# Designing a minibinder against a HigA antidote protein

Our target was a bacterial addiction module antidote protein of the HigA family. Its binding site was a mostly helical surface, where aromatic and aliphatic side chains lay alongside acidic ones.

Target sequence: MFKNGMRPVHPGECLREDYLLPLQMSVAALAKALGLPLTRVEDIVGERCGLTNDTVTRLARYFDTTPQFWMALQAEYDLRVAEIEDEVRWMNRCKSSRLPLKLLY

Starting minibinder, 81 residues: SAEDLVKEFEKEGKQLVKDLVDSGKASLIDIFEAVRALTKEYFPKIVEELKDDPERTKKVLMMLLKVHDEILEPVLEMEKQ

Here is the predicted structure of the unmutated complex.
């Protein structure tokens, strides 16, 4: 069951809300600073794709943070998304299907 | 000073996370959102403190973000257990 405070936190949300917005830094400026294609950074900030190891390394270098922070954030997001997808799939099986006919008979 | 604001943020942020973790009721998202809210309180204080020095403002804001990550990293490590 999906609850308040349990929504997944995409690394792009953190990058956008906790880094770019407060620093008044554009996506274009970040892409230039990281040496990455603008479209790649746009997709991350828009939460359409996650962080690769290469992107994590560049972020950590530019912001003077450890890569472990970004790696852990991406891993937590992936795990939480997988849990939600499994919960929905399992719930749909229970709601839309009966016990196997062999067990009912 | 601006650096004193970063130290205040660090102290307050670490205490905030400790209190939330010790409560046993906060989710990871609750902790992220609480630290985000605290960070948002400190950004304008630093900007105002350093309003005549844009380059130093950026450097100090980046220091604040480094501290932000350091506050949250142990919480993320606990979730991996």
């Amino acid at each position: 069951m999906f609850k308040n405070g349990m929504r997944p936190v995409h690394p792009g949300e953190c990058l956008r809300e906790d880094y770019l917005l407060p620093l008044q830094m554009s996506v274009a400026a970040l892409a230039k600073a990281l040496g990455l294609p603008l479209t790649r950074v746009e997709d991350i900030v828009g939460e359409r794709c996650g962080l690769t190891n290469d992107t994590v390394t560049r972020l950590a270098r530019y912001f003077d943070t450890t890569p472990q922070f970004w790696m852990a954030l991406q891993a937590e997001y992936d795990l939480r998304v997988a849990e939600i997808e499994d919960e929905v799939r399992w719930m749909n099986r229970c709601k839309s299907s009966r016990l196997p006919l062999k067990l009912l008979y | 000073s601006a650096e004193d604001l970063v130290k205040e943020f660090e102290k307050e942020g670490k205490q905030l996370v400790k209190d939330l973790v010790d409560s046993g009721k906060a989710s990871l998202i609750d902790i992220f959102e609480a630290v985000r809210a605290l960070t948002k309180e400190y950004f304008p204080k630093i900007v105002e403190e350093l309003k005549d020095d844009p380059e130093r403002t950026k450097k100090v804001l980046m220091m604040l973000l480094k501290v932000h990550d350091e506050i949250l990293e142990p919480v993320l490590e606990m979730e991996k257990q």

The binder met this site mainly through its second and third helices, covering the target's Tyr19, Leu23 and Phe69 and forming salt bridges to its Glu13, Asp18 and Asp64. All structures and binding outcomes here were computed, so experiments might tell a different story.

## 1. Candidate F43Y

We began with F43Y, which left predicted binding unchanged. In the binder's second helix, Phe43 rested against the target's Pro22. Tyrosine kept that contact and added a hydrogen bond to the backbone of target Asp18, perhaps only repaying the cost of taking its hydroxyl out of water. The start remained the working design.

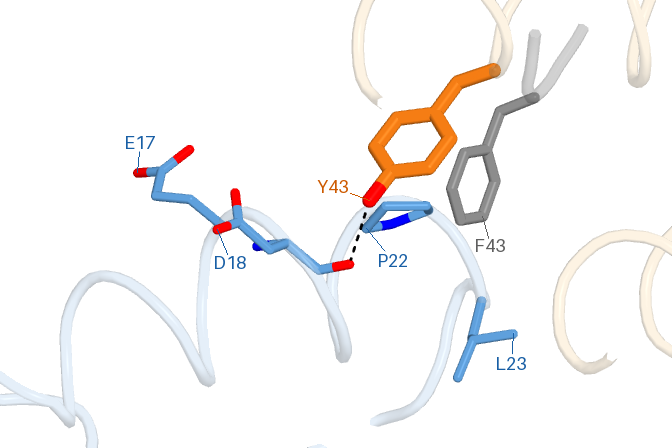
F43Y near target Glu17, Asp18, Pro22 and Leu23, with the old side chain gray, the new one orange and target residues blue. Each close-up shows one of several predicted models, with close polar atoms joined by dashes; the text counts only contacts that most of the models share.

## 2. Candidate E79G

E79G scored level with the working design and was not kept. Glu79, late in the binder's third helix, sat near the target's Glu76. Glycine removed that pairing of like charges, but its poor fit to helices may have offset any relief.

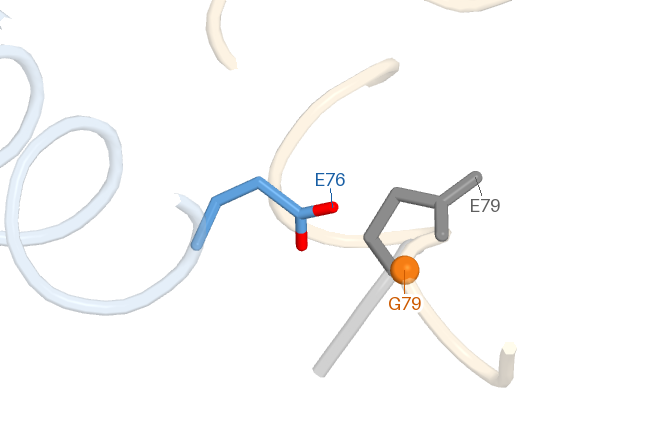
E79G beside target Glu76.

## 3. Candidate K58F

K58F was predicted to boost binding. On the binder's third helix, Lys58 had only grazed the target's Tyr62, whereas phenylalanine settled against target Leu23. Covering that nonpolar side chain plausibly outweighed the contacts lost elsewhere, at target Gly5 and Tyr62. This candidate became the working design.

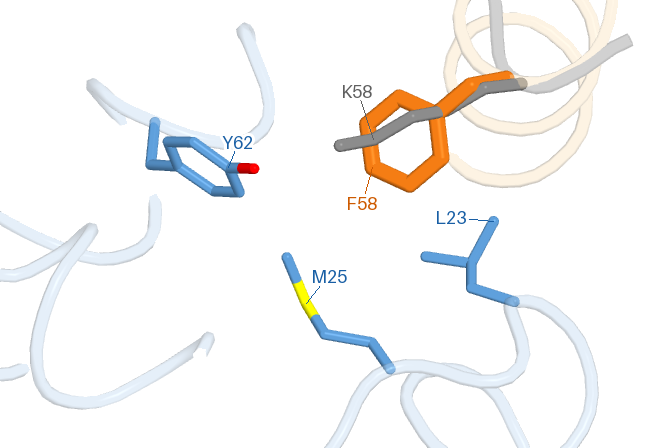
K58F with target Leu23, Met25 and Tyr62.

## 4. Candidate L76F

With L76F, predicted binding was reduced. Both side chains reached from the third helix to the target's Phe69, Ala72 and Leu73, but with phenylalanine the binder shifted and lost contacts at target Arg7, Asp18 and Thr65. The ring was probably too bulky for this spot, and leucine stayed.

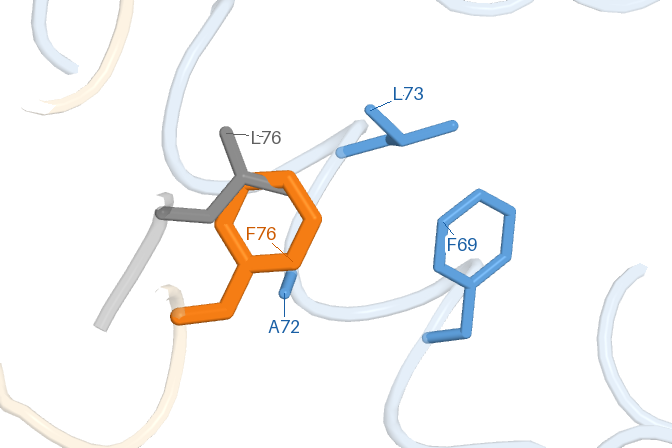
L76F among target Phe69, Ala72 and Leu73.

## 5. Candidate R36Y

R36Y scored far below the working design. From the binder's second helix, Arg36 had formed salt bridges with the target's Glu13 and Asp18 while lying along its Glu17. The variant could not be placed reliably, but losing a positive charge opposite this acidic cluster was the likely cause. Arginine was retained.

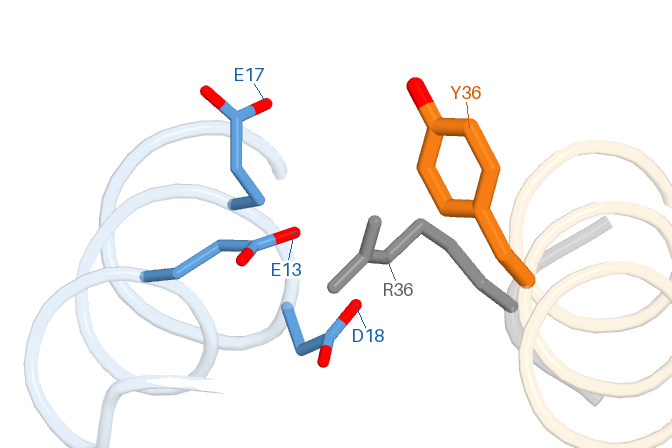
R36Y laid onto the earlier design's pose, with target Glu13, Glu17 and Asp18.

## 6. Candidate M62G/E79M/K80R

M62G/E79M/K80R was expected to be a weaker binder and was dropped. Along the binder's third helix, Met62 had touched target Phe63, Glu79 target Phe2 and Glu76, and Lys80 target Ala72. Glycine may have cost both packing and helix stability, but the new arrangement was uncertain, and no single edit could be blamed.

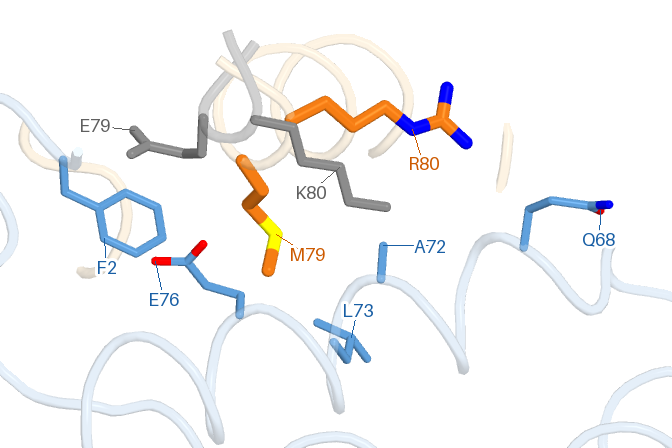
E79M and K80R near target Phe2, Ala72 and Glu76.

## 7. Candidate H68Q

H68Q was predicted to diminish binding. His68, in the binder's third helix, had leaned against the target's Asp18. The flat ring may have fitted there better than a flexible amide, although the variant's modelled position was too doubtful to tell. Histidine remained.

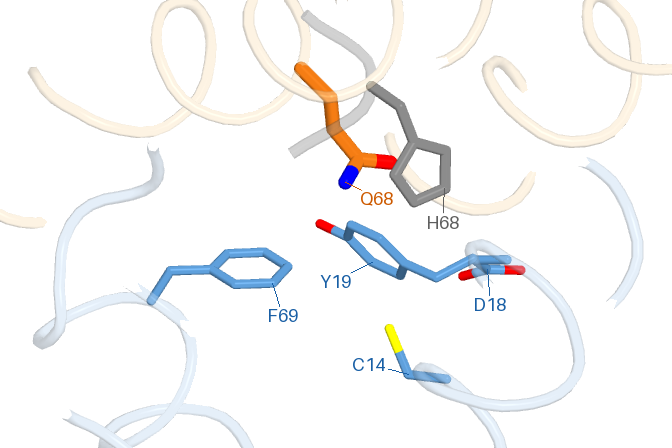
H68Q with target Cys14, Asp18, Tyr19 and Phe69.

## 8. Candidate K66S

K66S was expected to reduce affinity. The binder's third-helix Lys66 had made a salt bridge with target Asp64 and touched target Thr65. Serine, short and neutral, scarcely reached either, which suggested that the lysine's length and charge were useful. The edit was discarded.

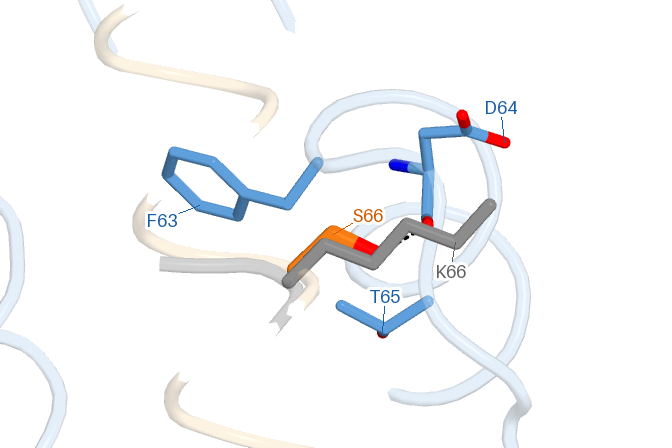
K66S beside target Phe63, Asp64 and Thr65.

## 9. Candidate D69A

With D69A, predicted binding was greatly improved. Asp69, on the binder's third helix, had hydrogen-bonded to the target's Tyr19 while pressing against that ring and target Phe69. Alanine gave up the bond and nestled against target Thr65 and Phe69. Why would that help? Burying a carboxylate among aromatic rings probably cost more than the hydrogen bond returned. The edit joined the working design.

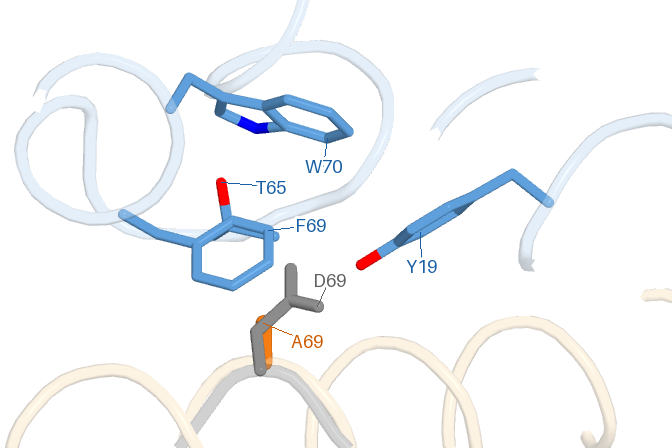
D69A among target Tyr19, Thr65, Phe69 and Trp70.

## 10. Candidate I29R

I29R was expected to enhance affinity and was carried forward. Early in the binder's second helix, Ile29 had by now only brushed the target. Arginine lay along target Arg7 and Val9, hydrogen-bonded to the backbone of target Arg7 and Pro8, and formed a salt bridge with target Glu13. Those gains apparently outweighed the nearby positive charge of Arg7.

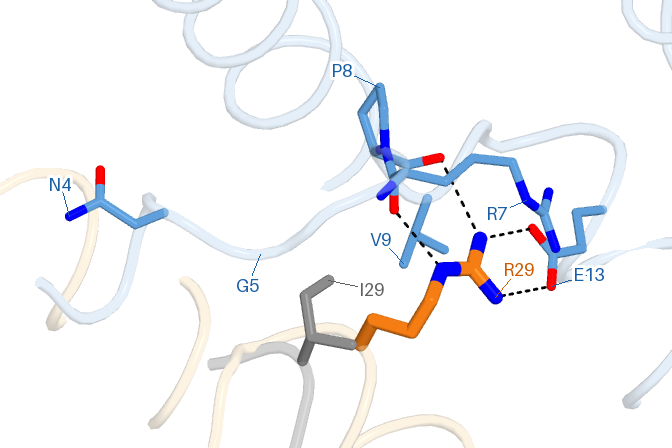
I29R with target Arg7, Pro8, Val9 and Glu13.

## 11. Candidate K80G

K80G made no appreciable difference to predicted binding. At this position near the binder's C-terminus, neither lysine nor glycine held a lasting contact with the target, so there was presumably little to lose. The working design stood.

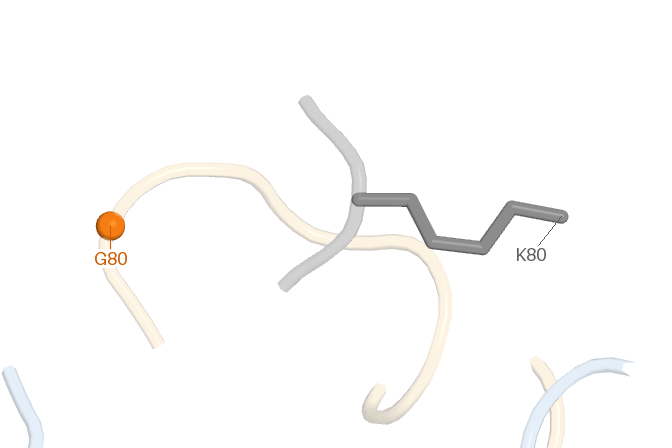
K80G, with the old binder laid onto the new pose and no target residue close enough to draw.

## 12. Candidate L72K/E79M/K80L

L72K/E79M/K80L scored above the working design and replaced it. In the binder's third helix, Leu72 had hardly reached target Phe69, while lysine lay against that ring and made a salt bridge with target Asp18. Binder Met79 kept contact with target Glu76 without glutamate's like charge, and Leu80 brought a previously idle position against target Ala72, Ala75 and Glu76. Binder His68 also gained a hydrogen bond to target Asp18. Each edit made chemical sense, but the credit belonged to the set.

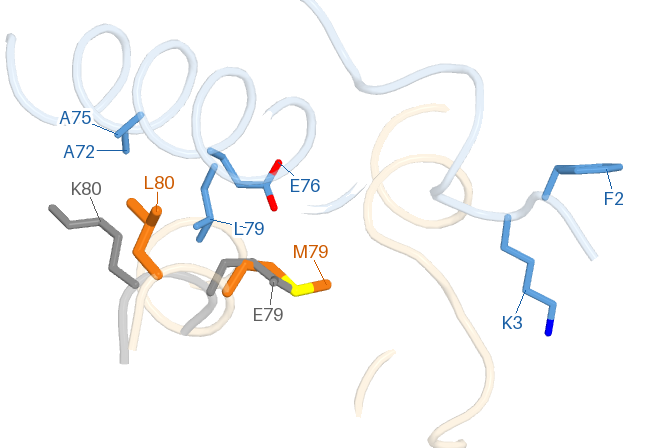
E79M and K80L near target Ala72, Ala75, Glu76 and Leu79.

## 13. Candidate K25M

After K25M, predicted binding was unchanged. This binder loop position had no persistent contact with the target as either lysine or methionine, which probably explained the indifference. The edit was not adopted.

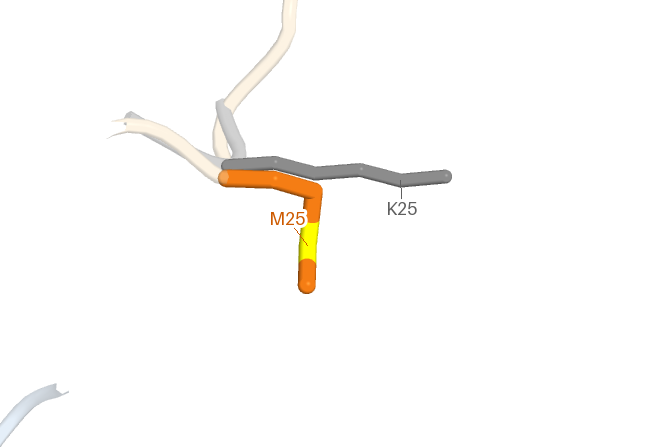
K25M, with no target residue near enough to show.

## 14. Candidate L65I

L65I scored below the working design and was set aside. Like the binder's third-helix Leu65, isoleucine met the target's Tyr19 and Leu23, so its own contacts did not explain the result. Branching nearer the backbone may have disturbed the fit, since binder Phe43 lost touch with target Leu23.

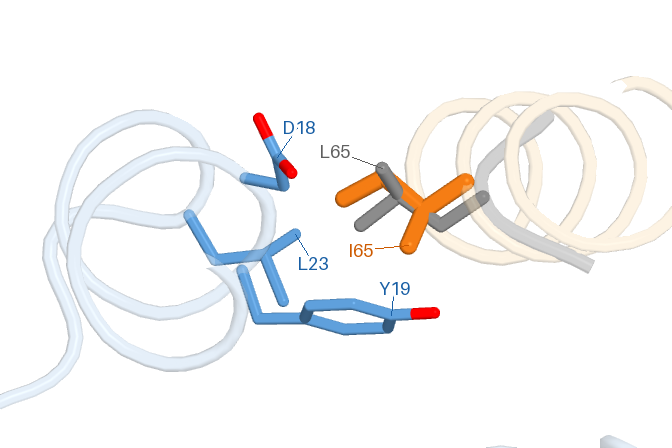
L65I beside target Asp18, Tyr19 and Leu23.

## 15. Candidate R29E/R36Y/H68N

R29E/R36Y/H68N was expected to be a much weaker binder and was rejected. Binder Glu29 lost arginine's backbone hydrogen bonds and its salt bridge to target Glu13. Binder Tyr36 touched target Asp18 but could not replace the salt bridges, and binder Asn68 let go of Asp18 altogether. Together, the edits seemed to strip the acidic cluster of important partners, though their shares could not be separated.

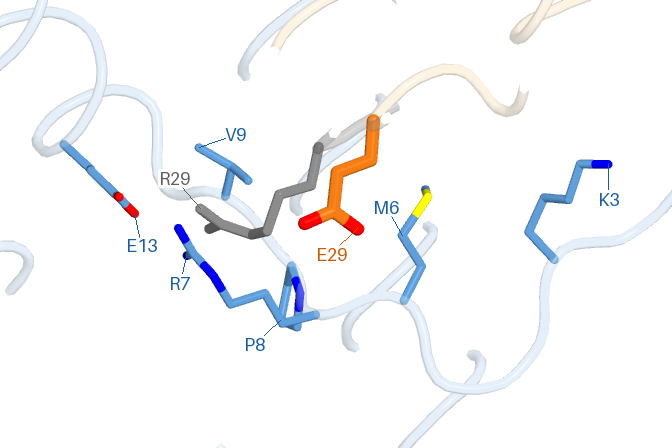
R29E near target Met6, Arg7, Pro8, Val9 and Glu13.

## 16. Candidate L65W

L65W was predicted to diminish binding sharply. Tryptophan kept leucine's contacts with target Tyr19 and Leu23 and also reached target Phe63. However, binder Phe58 and Leu61 came away from target Leu23, and Phe58 from target Met25 too. The large ring probably crowded out its neighbors, and leucine was kept.

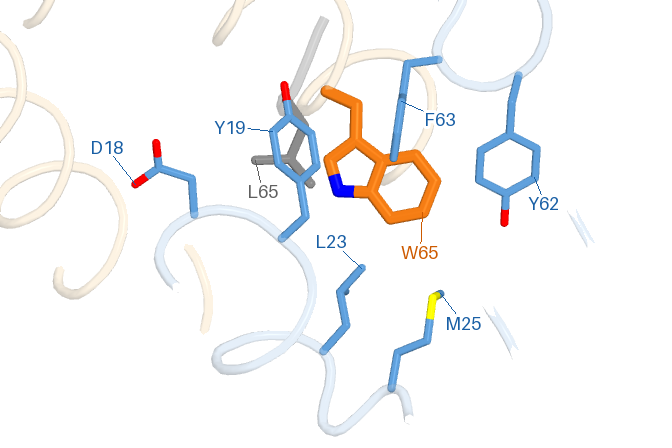
L65W among target Tyr19, Leu23, Met25 and Phe63.

## The final design and what the target wanted

The best design overall was candidate 12, which carried I29R/K58F/D69A/L72K/E79M/K80L and scored far above the start, with a confidently modelled interface.

Final sequence: SAEDLVKEFEKEGKQLVKDLVDSGKASLRDIFEAVRALTKEYFPKIVEELKDDPERTFKVLMMLLKVHAEIKEPVLEMMLQ

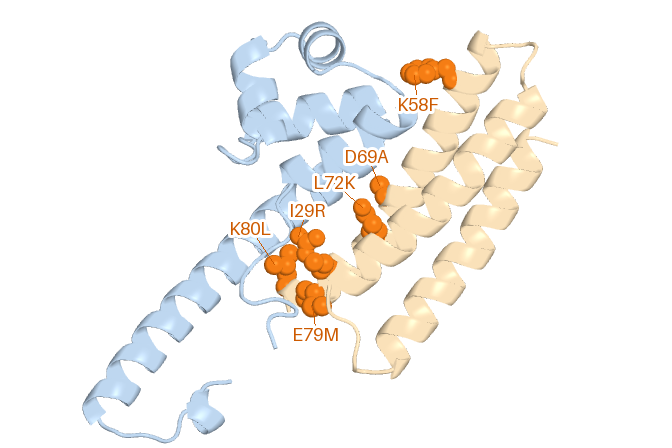
The final complex, with the target pale blue, the binder pale orange and side chains that differ from the start as orange spheres.

So what should we take away? First, the predictions favored long, positive side chains opposite the target's acids. Binder Arg29 and Arg36 met target Glu13, binder Arg36 and Lys72 met target Asp18 with support from binder His68, and binder Lys66 met target Asp64.

Second, they favored nonpolar side chains sized to fit: binder Phe58 and Leu65 at target Leu23, and binder Ala69 and Leu76 at target Phe69. The binder's Met79 and Leu80 extended that surface, although they and Lys72 were favored only as a group.

Finally, the predictions argued against removing the acids' partners, placing aspartate at binder position 69, using isoleucine at 65, or putting bulky aromatics at 65 or 76.